# A two-helix minibinder against a DUF2470 domain-containing protein

The target is a DUF2470 domain-containing protein from Streptosporangiales, possibly just one domain of it: MLPLPERIRTLAATAPVARLFLDGAPCPARGGVDGHGRPVLLVHPGEELHGLRGDAVVSAHLTVTRRLGAEDHPRGIIEVQGWAEPVPEPEARDAAVAVAAYDADEALFEALERHGHPDAPRLLRVDVGQVVYLTGQESGVLDADEYLDAAPDPLAETAERVLAHVNEAHREQLAAGVSRQLGEEAREVWLWELDRLGVTVRVDGGLVRFAWPSPAHSHACLETALRTLVCGC

The starting binder has 74 residues: RRRFRRDSREYRKELREGLKEAIEELRELRERMLKGLVSEELREKIDEAFRKARRYWRELAREWREEAEEELEE

The predicted pose of the binder on its target:
């Protein structure tokens, strides 16, 4: 298993901000998490946070799922709690990348083109105070330093693509390989999580973890490790 | 007099422990969430735990701001 802070950073990096709370109350916003783990929010004129002058106490709620066939299954909830602040103009283009992953529309473009204009959408960023998490494996709270000093699994983006391909095109081979490893027939098998240290498979609504003999460090390493699991090829 | 600084640090520890306990109560329900058996009861328990977490966060953020303001006055 990846270290806990790295797992939480990896999960947060794969989901949009689904809900935002301002002083405990729901508040309109959308966005995602940047490369440093901080939520970046786009707010429109007329929304409560658009008029923010200093900072505001917020909670950014991320719902993390896994698509299995036609349905999304819950993987966890990550709530990044902190202070929302305006993004300074020199940092706005980089911050916008986090929003663009989920909401690349005219409002985001206008926020950059008309930065600082009172009628333009704004970018805000959450200065992290703590992170609350609930997954199938664990629940708890990370301090800001624990969360920010970690990084997502370096292979996370590649792993998502490999996982999606295997689940789409190779489930029969996956099921055969997993059955061999468990010593019993496994019929409904999906890849659930894939990282540099191993793979988690979903078998009949349960999770089974297989560790790699040594850490993976590239796309090719992940493919080879999975191929070995599936068929020894 | 001096209770503000000590009480603030001790109060922050209490808030974090209460938060950890609230979230830990969901440990036995994690398996049901994973299986996708999200009943109204489970959803409400999860929502309640995160509502508590947000309340603790608001209190903690207030304590941090008060502590920071005291340090700047020195």
């Amino acid at each position: 298993m990846l270290p806990l802070p790295e797992r939480i950073r990896t999960l947060a990096a794969t989901a949009p901000v689904a809900r935002l709370f301002l002083d405990g109350a729901p508040c309109p916003a959308r966005g995602g998490v940047d490369g440093h783990g901080r939520p970046v929010l786009l707010v429109h004129p007329g929304e409560e946070l658009h008029g923010l002058r200093g900072d505001a106490v917020v909670s950014a709620h991320l719902t993390v799922t896994r698509r299995l066939g036609a349905e999304d299954h819950p993987r966890g909830i990550i709530e990044v709690q902190g202070w929302a602040e305006p993004v300074p103009e020199p940092e706005a283009r980089d911050a916008a990348v986090a929003v663009a992953a989920y909401d690349a529309d005219e409002a985001l473009f206008e926020a950059l083109e008309r930065h600082g204009h009172p009628d333009a959408p704004r970018l805000l960023r959450v200065d992290v105070g703590q992170v609350v998490y609930l997954t199938g494996q664990e629940s708890g709270v990370l301090d800001a330093d624990e969360y920010l000093d970690a990084a997502p699994d370096p292979l996370a983006e590649t792993a998502e693509r490999v996982l999606a391909h295997v689940n789409e095109a190779h489930r029969e081979q996956l099921a055969a390989g997993v059955s061999r490893q468990l010593g019993e027939e496994a019929r409904e098998v999906w890849l659930w999580e894939l990282d540099r240290l191993g793979v988690t498979v979903r078998v009949d609504g349960g999770l089974v973890r297989f560790a790699w003999p040594s850490p993976a460090h590239s796309h090719a390493c992940l493919e080879t490790a999975l191929r070995t699991l599936v068929c020894g090829c | 007099r001096r209770r503000f600084r000590r009480d603030s640090r001790e109060y922050r520890k209490e808030l974090r422990e209460g938060l950890k306990e609230a979230i830990e109560e969901l440990r036995e329900l994690r398996e049901r969430m994973l299986k996708g058996l999200v009943s109204e009861e489970l959803r409400e328990k999860i929502d309640e735990a995160f509502r508590k977490a947000r309340r603790y966060w608001r209190e903690l953020a207030r304590e941090w701001r008060e502590e920071a303001e005291e340090e700047l006055e020195e």

The site is mostly beta strand, edged by loops. The binder's first helix runs past target Val141, Val132 and Leu134, follows the loop from Gly136 to Glu138, and ends near target Arg202. Its second helix returns across the sheet, placing Phe50 and Arg54 by target Glu79 and Trp57 by target Gln81 and Trp83.

Every structure here is computed, and every statement about binding is inferred from those models, with nothing measured. Each step edits the best binder so far, called the reference, and is compared with it.

## The central sheet and its flanking loops

What happens on changing glycine 36 to serine and tryptophan 57 to proline?

Predicted binding is much weaker, and the starting design remains the reference. Binder Trp57 spreads over target Val57, Gln81, Gly82, Trp83, Gly129 and Gln130, and hydrogen bonds to the Val58 backbone. Proline reaches only Gln81 and probably distorts the helix. That seems the likelier cause, since binder position 36 has only marginal contact to lose.

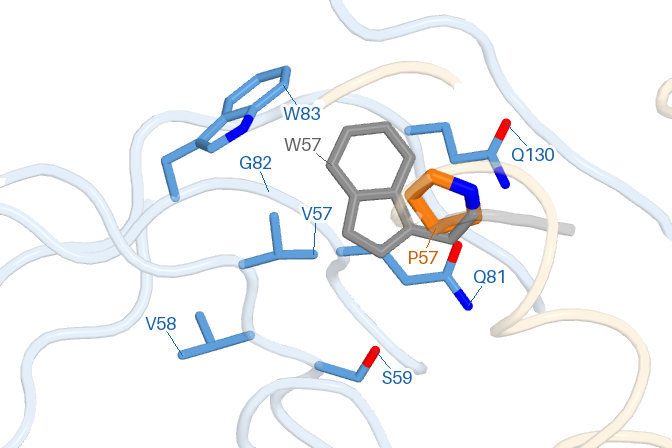
Tryptophan 57 to proline near target Val57, Gln81 and Trp83, with the old side chain gray, the new one orange and target residues blue. Each close-up shows one of several predicted models, with close polar atoms joined by dashes; the description keeps to bonds found in a majority of the models.

How does the binder fare with leucine 19 to proline, arginine 54 to lysine and leucine 60 to histidine?

This step gives far weaker predicted binding and is discarded. Binder Lys54 keeps the salt bridge to target Glu79 and adds a hydrogen bond to His61, while position 60 has little contact either way. Pro19, however, gives up leucine's contacts with target Val132 and Val141. A proline disturbing the first helix is a plausible explanation.

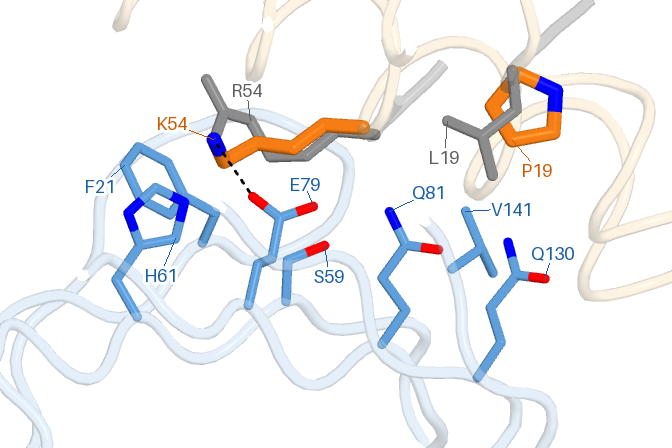
Arginine 54 to lysine and leucine 19 to proline, with target His61, Glu79 and Val141.

What about leucine 19 to phenylalanine, arginine 30 to glutamine and alanine 61 to threonine?

Predicted binding is about the same, so the reference stands. Binder Gln30 trades arginine's contacts with target Leu134 and Thr135 for hydrogen bonds to Ser139 and the Gln137 backbone. Phe19 additionally reaches target Gln130, while Thr61 loses target Val57. The gains and losses may cancel.

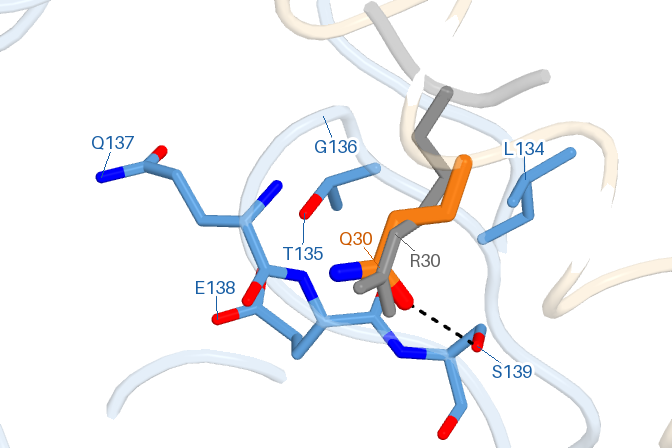
Arginine 30 to glutamine beside target residues Leu134 through Ser139.

What follows from leucine 26 to threonine and leucine 34 to isoleucine?

Little changes in predicted binding, and neither edit is kept. Binder Thr26 still rests on target Leu134. Ile34 preserves the contacts with target Trp192 and Leu207 and the backbone hydrogen bond to Arg202, and also meets Gly136. Both replacements appear to do much the same job as leucine.

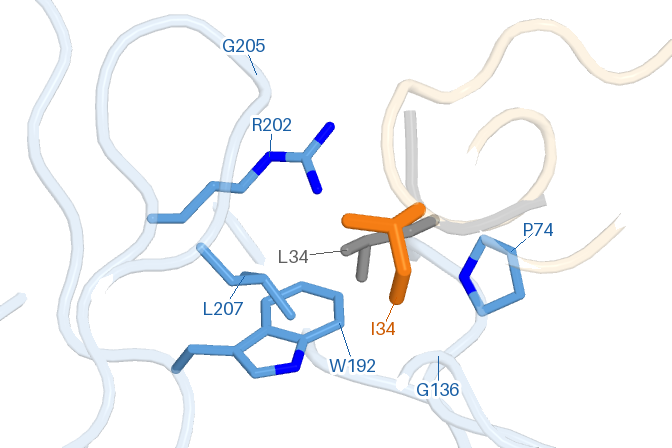
Leucine 34 to isoleucine among target Gly136, Trp192, Arg202 and Leu207.

What is the effect of arginine 30 to lysine, lysine 35 to tyrosine and tryptophan 57 to glutamine?

Predicted binding is weaker, and the edits are dropped. Binder Gln57 hydrogen bonds to target Ser59 and the backbones of Val58 and Gly82, but no longer covers Trp83, Gly129 or Gln130. Lys30 loses target Leu134 and Thr135, and Tyr35 adds target Gly206. The new polar bonds may not repay the lost packing, though no single edit is isolated.

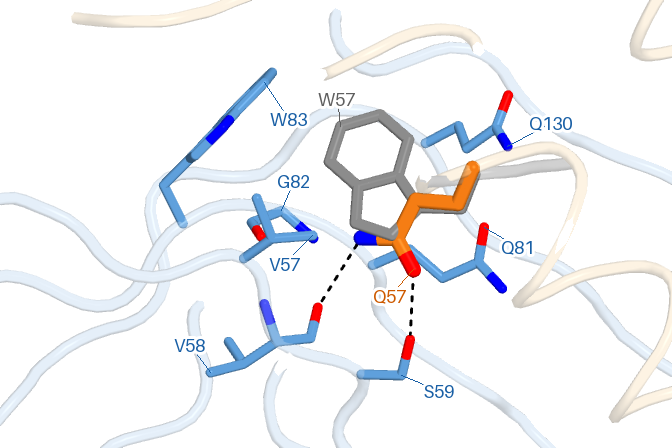
Tryptophan 57 to glutamine with target Val58, Ser59, Gly82 and Trp83.

## The helix faces and the tip of the first helix

Does anything shift with lysine 35 to threonine and leucine 60 to isoleucine?

Predicted binding holds level, and the reference is unchanged. Binder Thr35 gives up lysine's contact with target Gly205 and only grazes Arg202. Position 60 just brushes target Gln130 with either side chain, so neither original residue seems to contribute much.

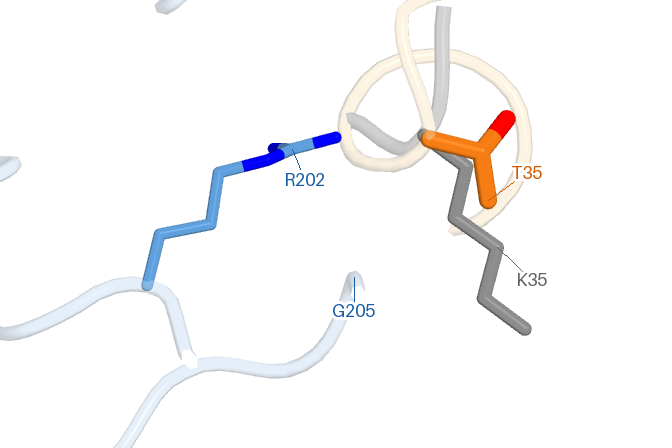
Lysine 35 to threonine near target Arg202 and Gly205.

How do alanine 53 to phenylalanine and arginine 65 to alanine compare with the reference?

They leave predicted binding much as it is and are not adopted. Binder Phe53 keeps target Val132 and reaches Val141, but binder Leu19 and Ile23 lose contacts on that same patch. Ala65 cannot form arginine's salt bridge to target Asp55, which pairs with binder Arg2 instead. Contacts seem mostly to change hands.

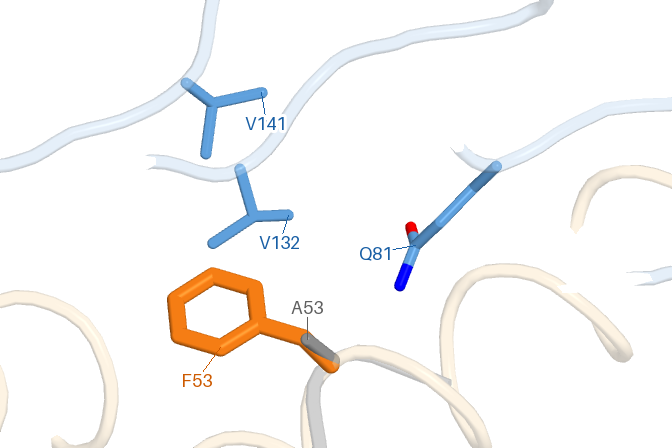
Alanine 53 to phenylalanine beside target Gln81, Val132 and Val141.

And leucine 34 to valine with alanine 53 to valine?

There is no clear change in predicted binding, so the starting design stays. Binder Val34 exchanges target Trp192 for Gly136 while keeping Leu207 and its backbone bond to Arg202. Val53 sits on target Val132 as alanine does. Small nonpolar side chains appear acceptable in both places.

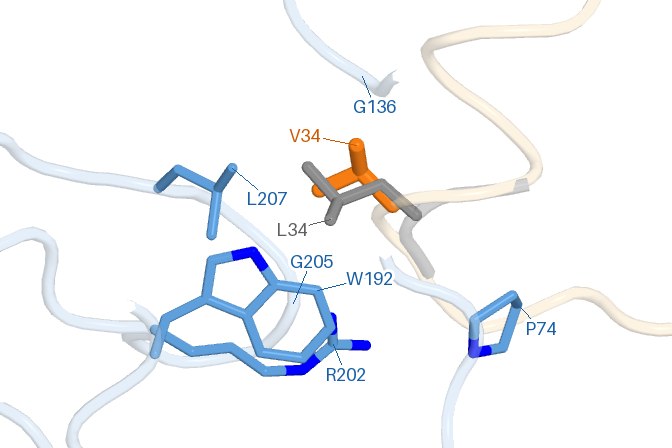
Leucine 34 to valine with target Gly136, Trp192, Arg202 and Leu207.

What comes of leucine 19 to valine, arginine 30 to tyrosine and phenylalanine 50 to arginine?

Predicted binding is far weaker, and the step is rejected. The variant cannot be placed reliably on the target, so its contacts are unknown. In the reference, binder Phe50 lies against target His61, Ile77, Glu79, Val132 and Leu134. Burying a charge in this largely nonpolar patch could be costly, but the other edits may share the blame.

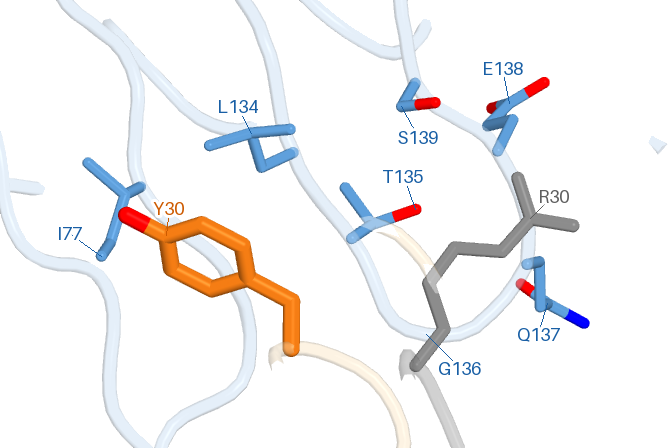
Arginine 30 to tyrosine with target Ile77 and Leu134 through Ser139.

Where do arginine 30 to glutamate, leucine 34 to valine and alanine 53 to proline lead?

They lead to much weaker predicted binding and are set aside. Again the model finds no dependable binding arrangement. Binder Val34 is tolerated in an earlier step, which casts suspicion on the other two edits: Pro53 may bend the helix over target Val132, and Glu30 would bring a negative charge near target Glu138.

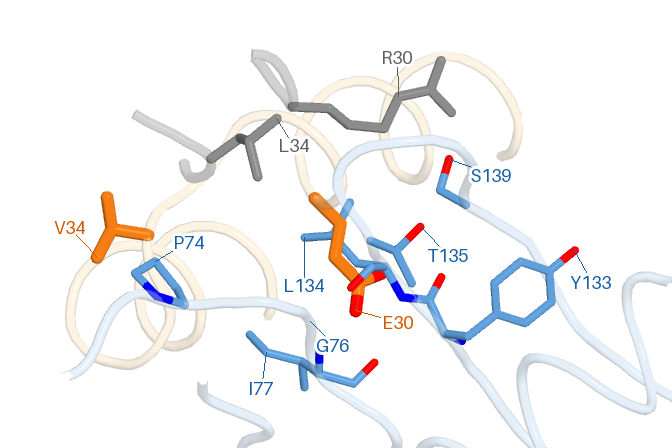
Arginine 30 to glutamate and leucine 34 to valine, overlaid on the reference pose near target Pro74, Leu134 and Thr135.

## The strand around target Ser139

What do leucine 19 to isoleucine and glutamate 24 to lysine do?

Predicted binding stays about level, and the reference is retained. Binder Ile19 keeps target Val141 but loses Val132. Position 24 only skims target Ser139 with either charge, which may be why the reversal is tolerated.

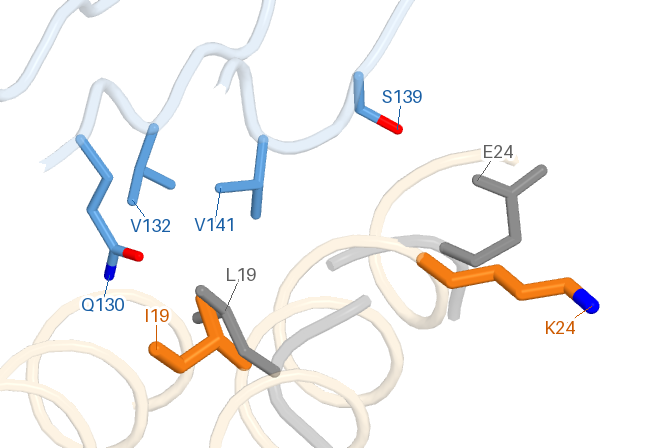
Leucine 19 to isoleucine and glutamate 24 to lysine near target Val132, Ser139 and Val141.

What if the edits are isoleucine 23 to lysine and alanine 61 to serine?

Binding is predicted to be weaker, so both are dropped. Binder Ile23 lies against target Val132 and Ser139 and makes a backbone hydrogen bond to the latter; lysine holds none of this. Binder Arg30 also slips off target Leu134 and Thr135. Since Ser61 keeps alanine's contacts, the long, charged Lys23 is the likelier cause.

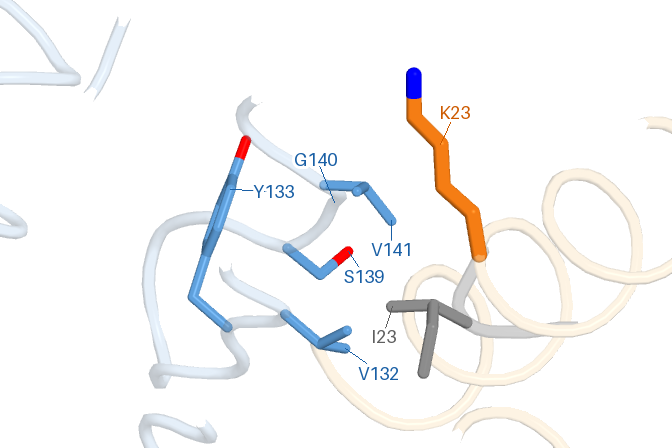
Isoleucine 23 to lysine beside target Val132, Ser139 and Val141.

How does the design respond to isoleucine 23 to valine and arginine 27 to aspartate?

Predicted binding is stronger, and this variant becomes the reference. Binder Val23 keeps the backbone bond to target Ser139 and touches Gly140 in place of Val132. Where Arg27 has no lasting contact, Asp27 hydrogen bonds to target Ser139 through both backbone and side chain. The shorter residues may let the helix settle against this strand, though the credit belongs to the pair.

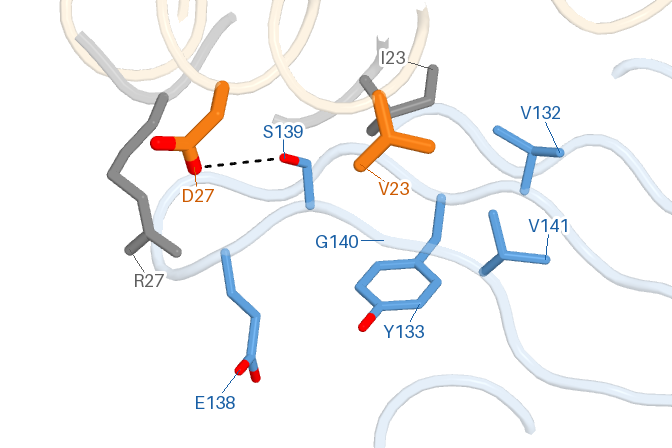
Isoleucine 23 to valine and arginine 27 to aspartate along target Glu138, Ser139 and Gly140.

## The patches around target Pro74 and Trp83

With Val23 and Asp27 in the binder, what do methionine 33 to alanine and alanine 68 to phenylalanine bring?

The result is weaker predicted binding, and neither edit carries forward. Binder Met33 reaches target Pro74, Leu134 and Thr135, whereas alanine scarcely reaches Pro74. Position 68 stays clear of the target in both designs, so losing methionine's long nonpolar side chain probably explains the decline.

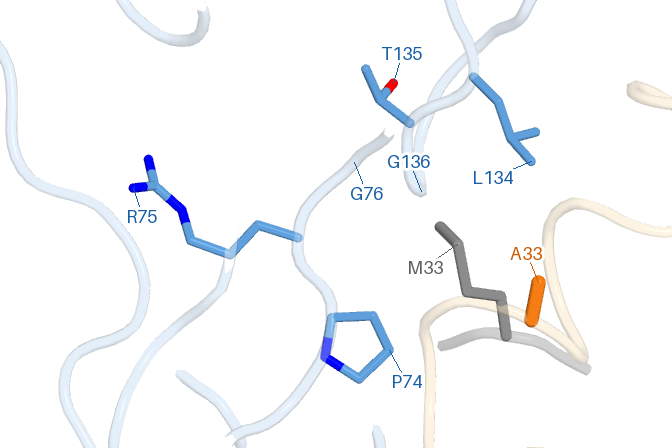
Methionine 33 to alanine near target Pro74, Leu134 and Thr135.

What results from leucine 34 to valine, lysine 35 to alanine and tryptophan 57 to phenylalanine?

Together they give stronger predicted binding, and all three join the reference. Binder Phe57 covers the same target residues as tryptophan without the hydrogen bond to target Val58, suggesting that the aromatic surface matters more than that bond. Val34 adds target Gly206, Ala35 gains a backbone hydrogen bond to target Arg202, and binder Met33 now meets target Arg75. Smaller side chains may seat the helix tip more closely, but the contributions cannot be separated.

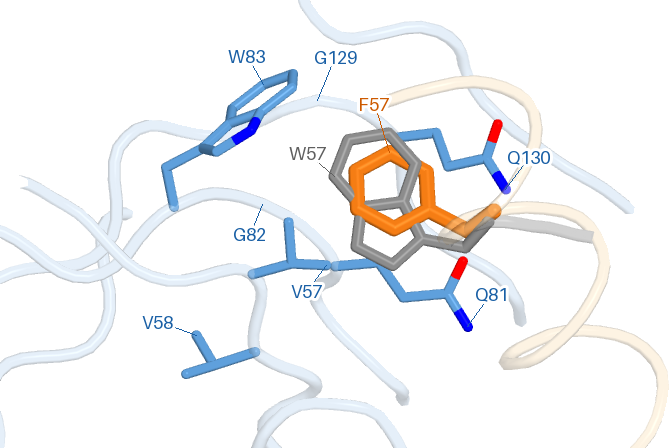
Tryptophan 57 to phenylalanine among target Val57, Gln81, Trp83 and Gln130.

What difference do lysine 13 to arginine and valine 38 to leucine make?

Hardly any shows in predicted binding, and the reference stays. Binder position 13 has no stable contact before or after, and Leu38, in the connecting loop, leans on target Pro74 just as valine does. Both edits preserve the original chemistry.

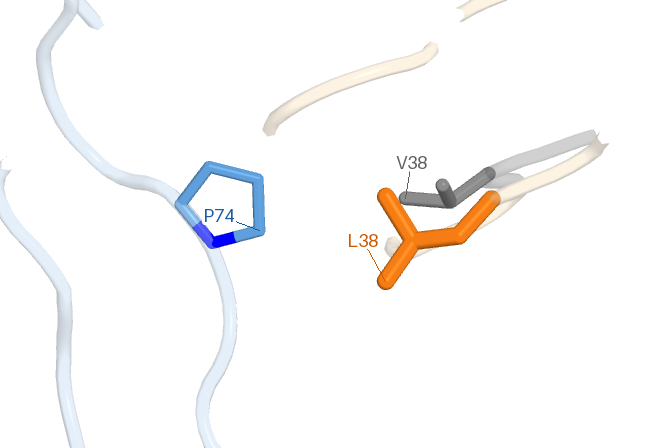
Valine 38 to leucine next to target Pro74.

How about alanine 61 to valine and tryptophan 64 to tyrosine?

Predicted binding turns weaker, and the pair is discarded. Binder Val61 loses target Val57, and Tyr64 lacks tryptophan's contact with target Trp83. New contacts from binder Phe4 and Arg12 apparently do not compensate. A branched residue at 61 may fit poorly, the smaller ring at 64 may fall short, or both.

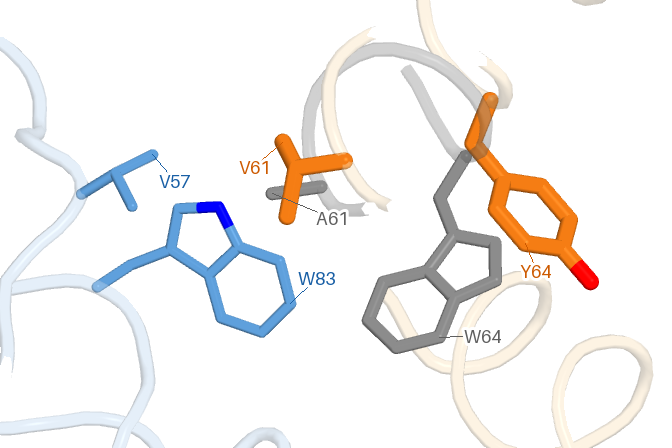
Alanine 61 to valine and tryptophan 64 to tyrosine by target Val57 and Trp83.

What happens with arginine 1 to leucine, serine 8 to phenylalanine and lysine 13 to arginine?

Predicted binding is weaker, so the reference is kept. None of the original residues holds the target steadily. Binder Phe8 now meets target Trp83 and Gly129, and binder Arg5 forms salt bridges with target Asp55 and Glu85, while Val23 loses its packing against target Ser139. These changes, mostly gains, do not explain the outcome.

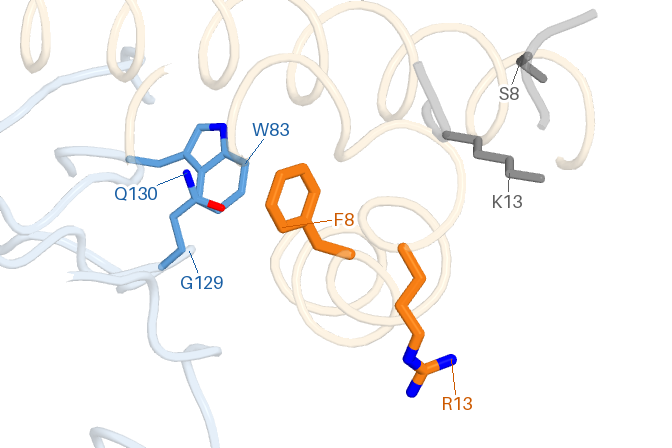
Serine 8 to phenylalanine and lysine 13 to arginine near target Trp83, Gly129 and Gln130, with the old binder overlaid on the new pose.

## The whole interface

The best design carries isoleucine 23 to valine, arginine 27 to aspartate, leucine 34 to valine, lysine 35 to alanine and tryptophan 57 to phenylalanine. Its predicted binding is much stronger than the starting design's, and its interface is modelled with confidence.

Its sequence is: RRRFRRDSREYRKELREGLKEAVEELDELRERMVAGLVSEELREKIDEAFRKARRYFRELAREWREEAEEELEE

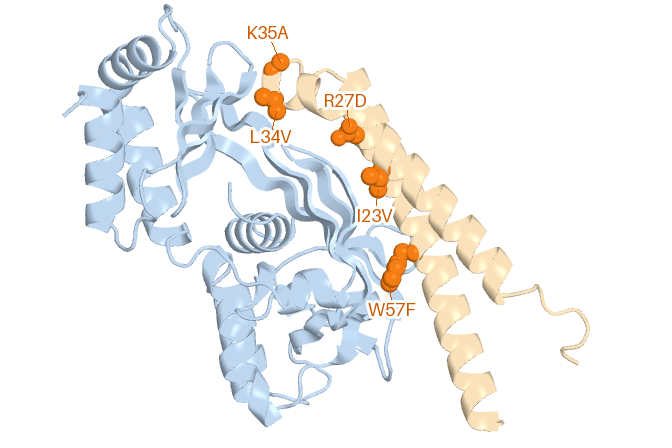
The final complex, with the target pale blue, the binder pale orange and side chains that differ from the start as orange spheres.

What does this target want from a binder?

On the binder's second helix, the predictions favor an aromatic ring at 57, where phenylalanine suffices, along with a small Ala61 and a large Trp64 by target Trp83. Binder Phe50 covers the nonpolar patch around target Ile77 and Leu134, and a positive residue at 54 pairs with target Glu79.

On the first helix, they favor a compact nonpolar residue at 23 and aspartate at 27, both bonded to target Ser139. Binder Met33 reaches toward target Pro74, and small residues at 34 and 35 offer their backbone to target Arg202. Binder positions 19 and 53 accept several nonpolar side chains.

The predictions disfavor proline within either helix, positive charge at binder positions 23 and 50, and trimming the packing at 33 or 57. Because every step combines edits, these preferences remain inferences, and extra contacts alone do not ensure stronger predicted binding.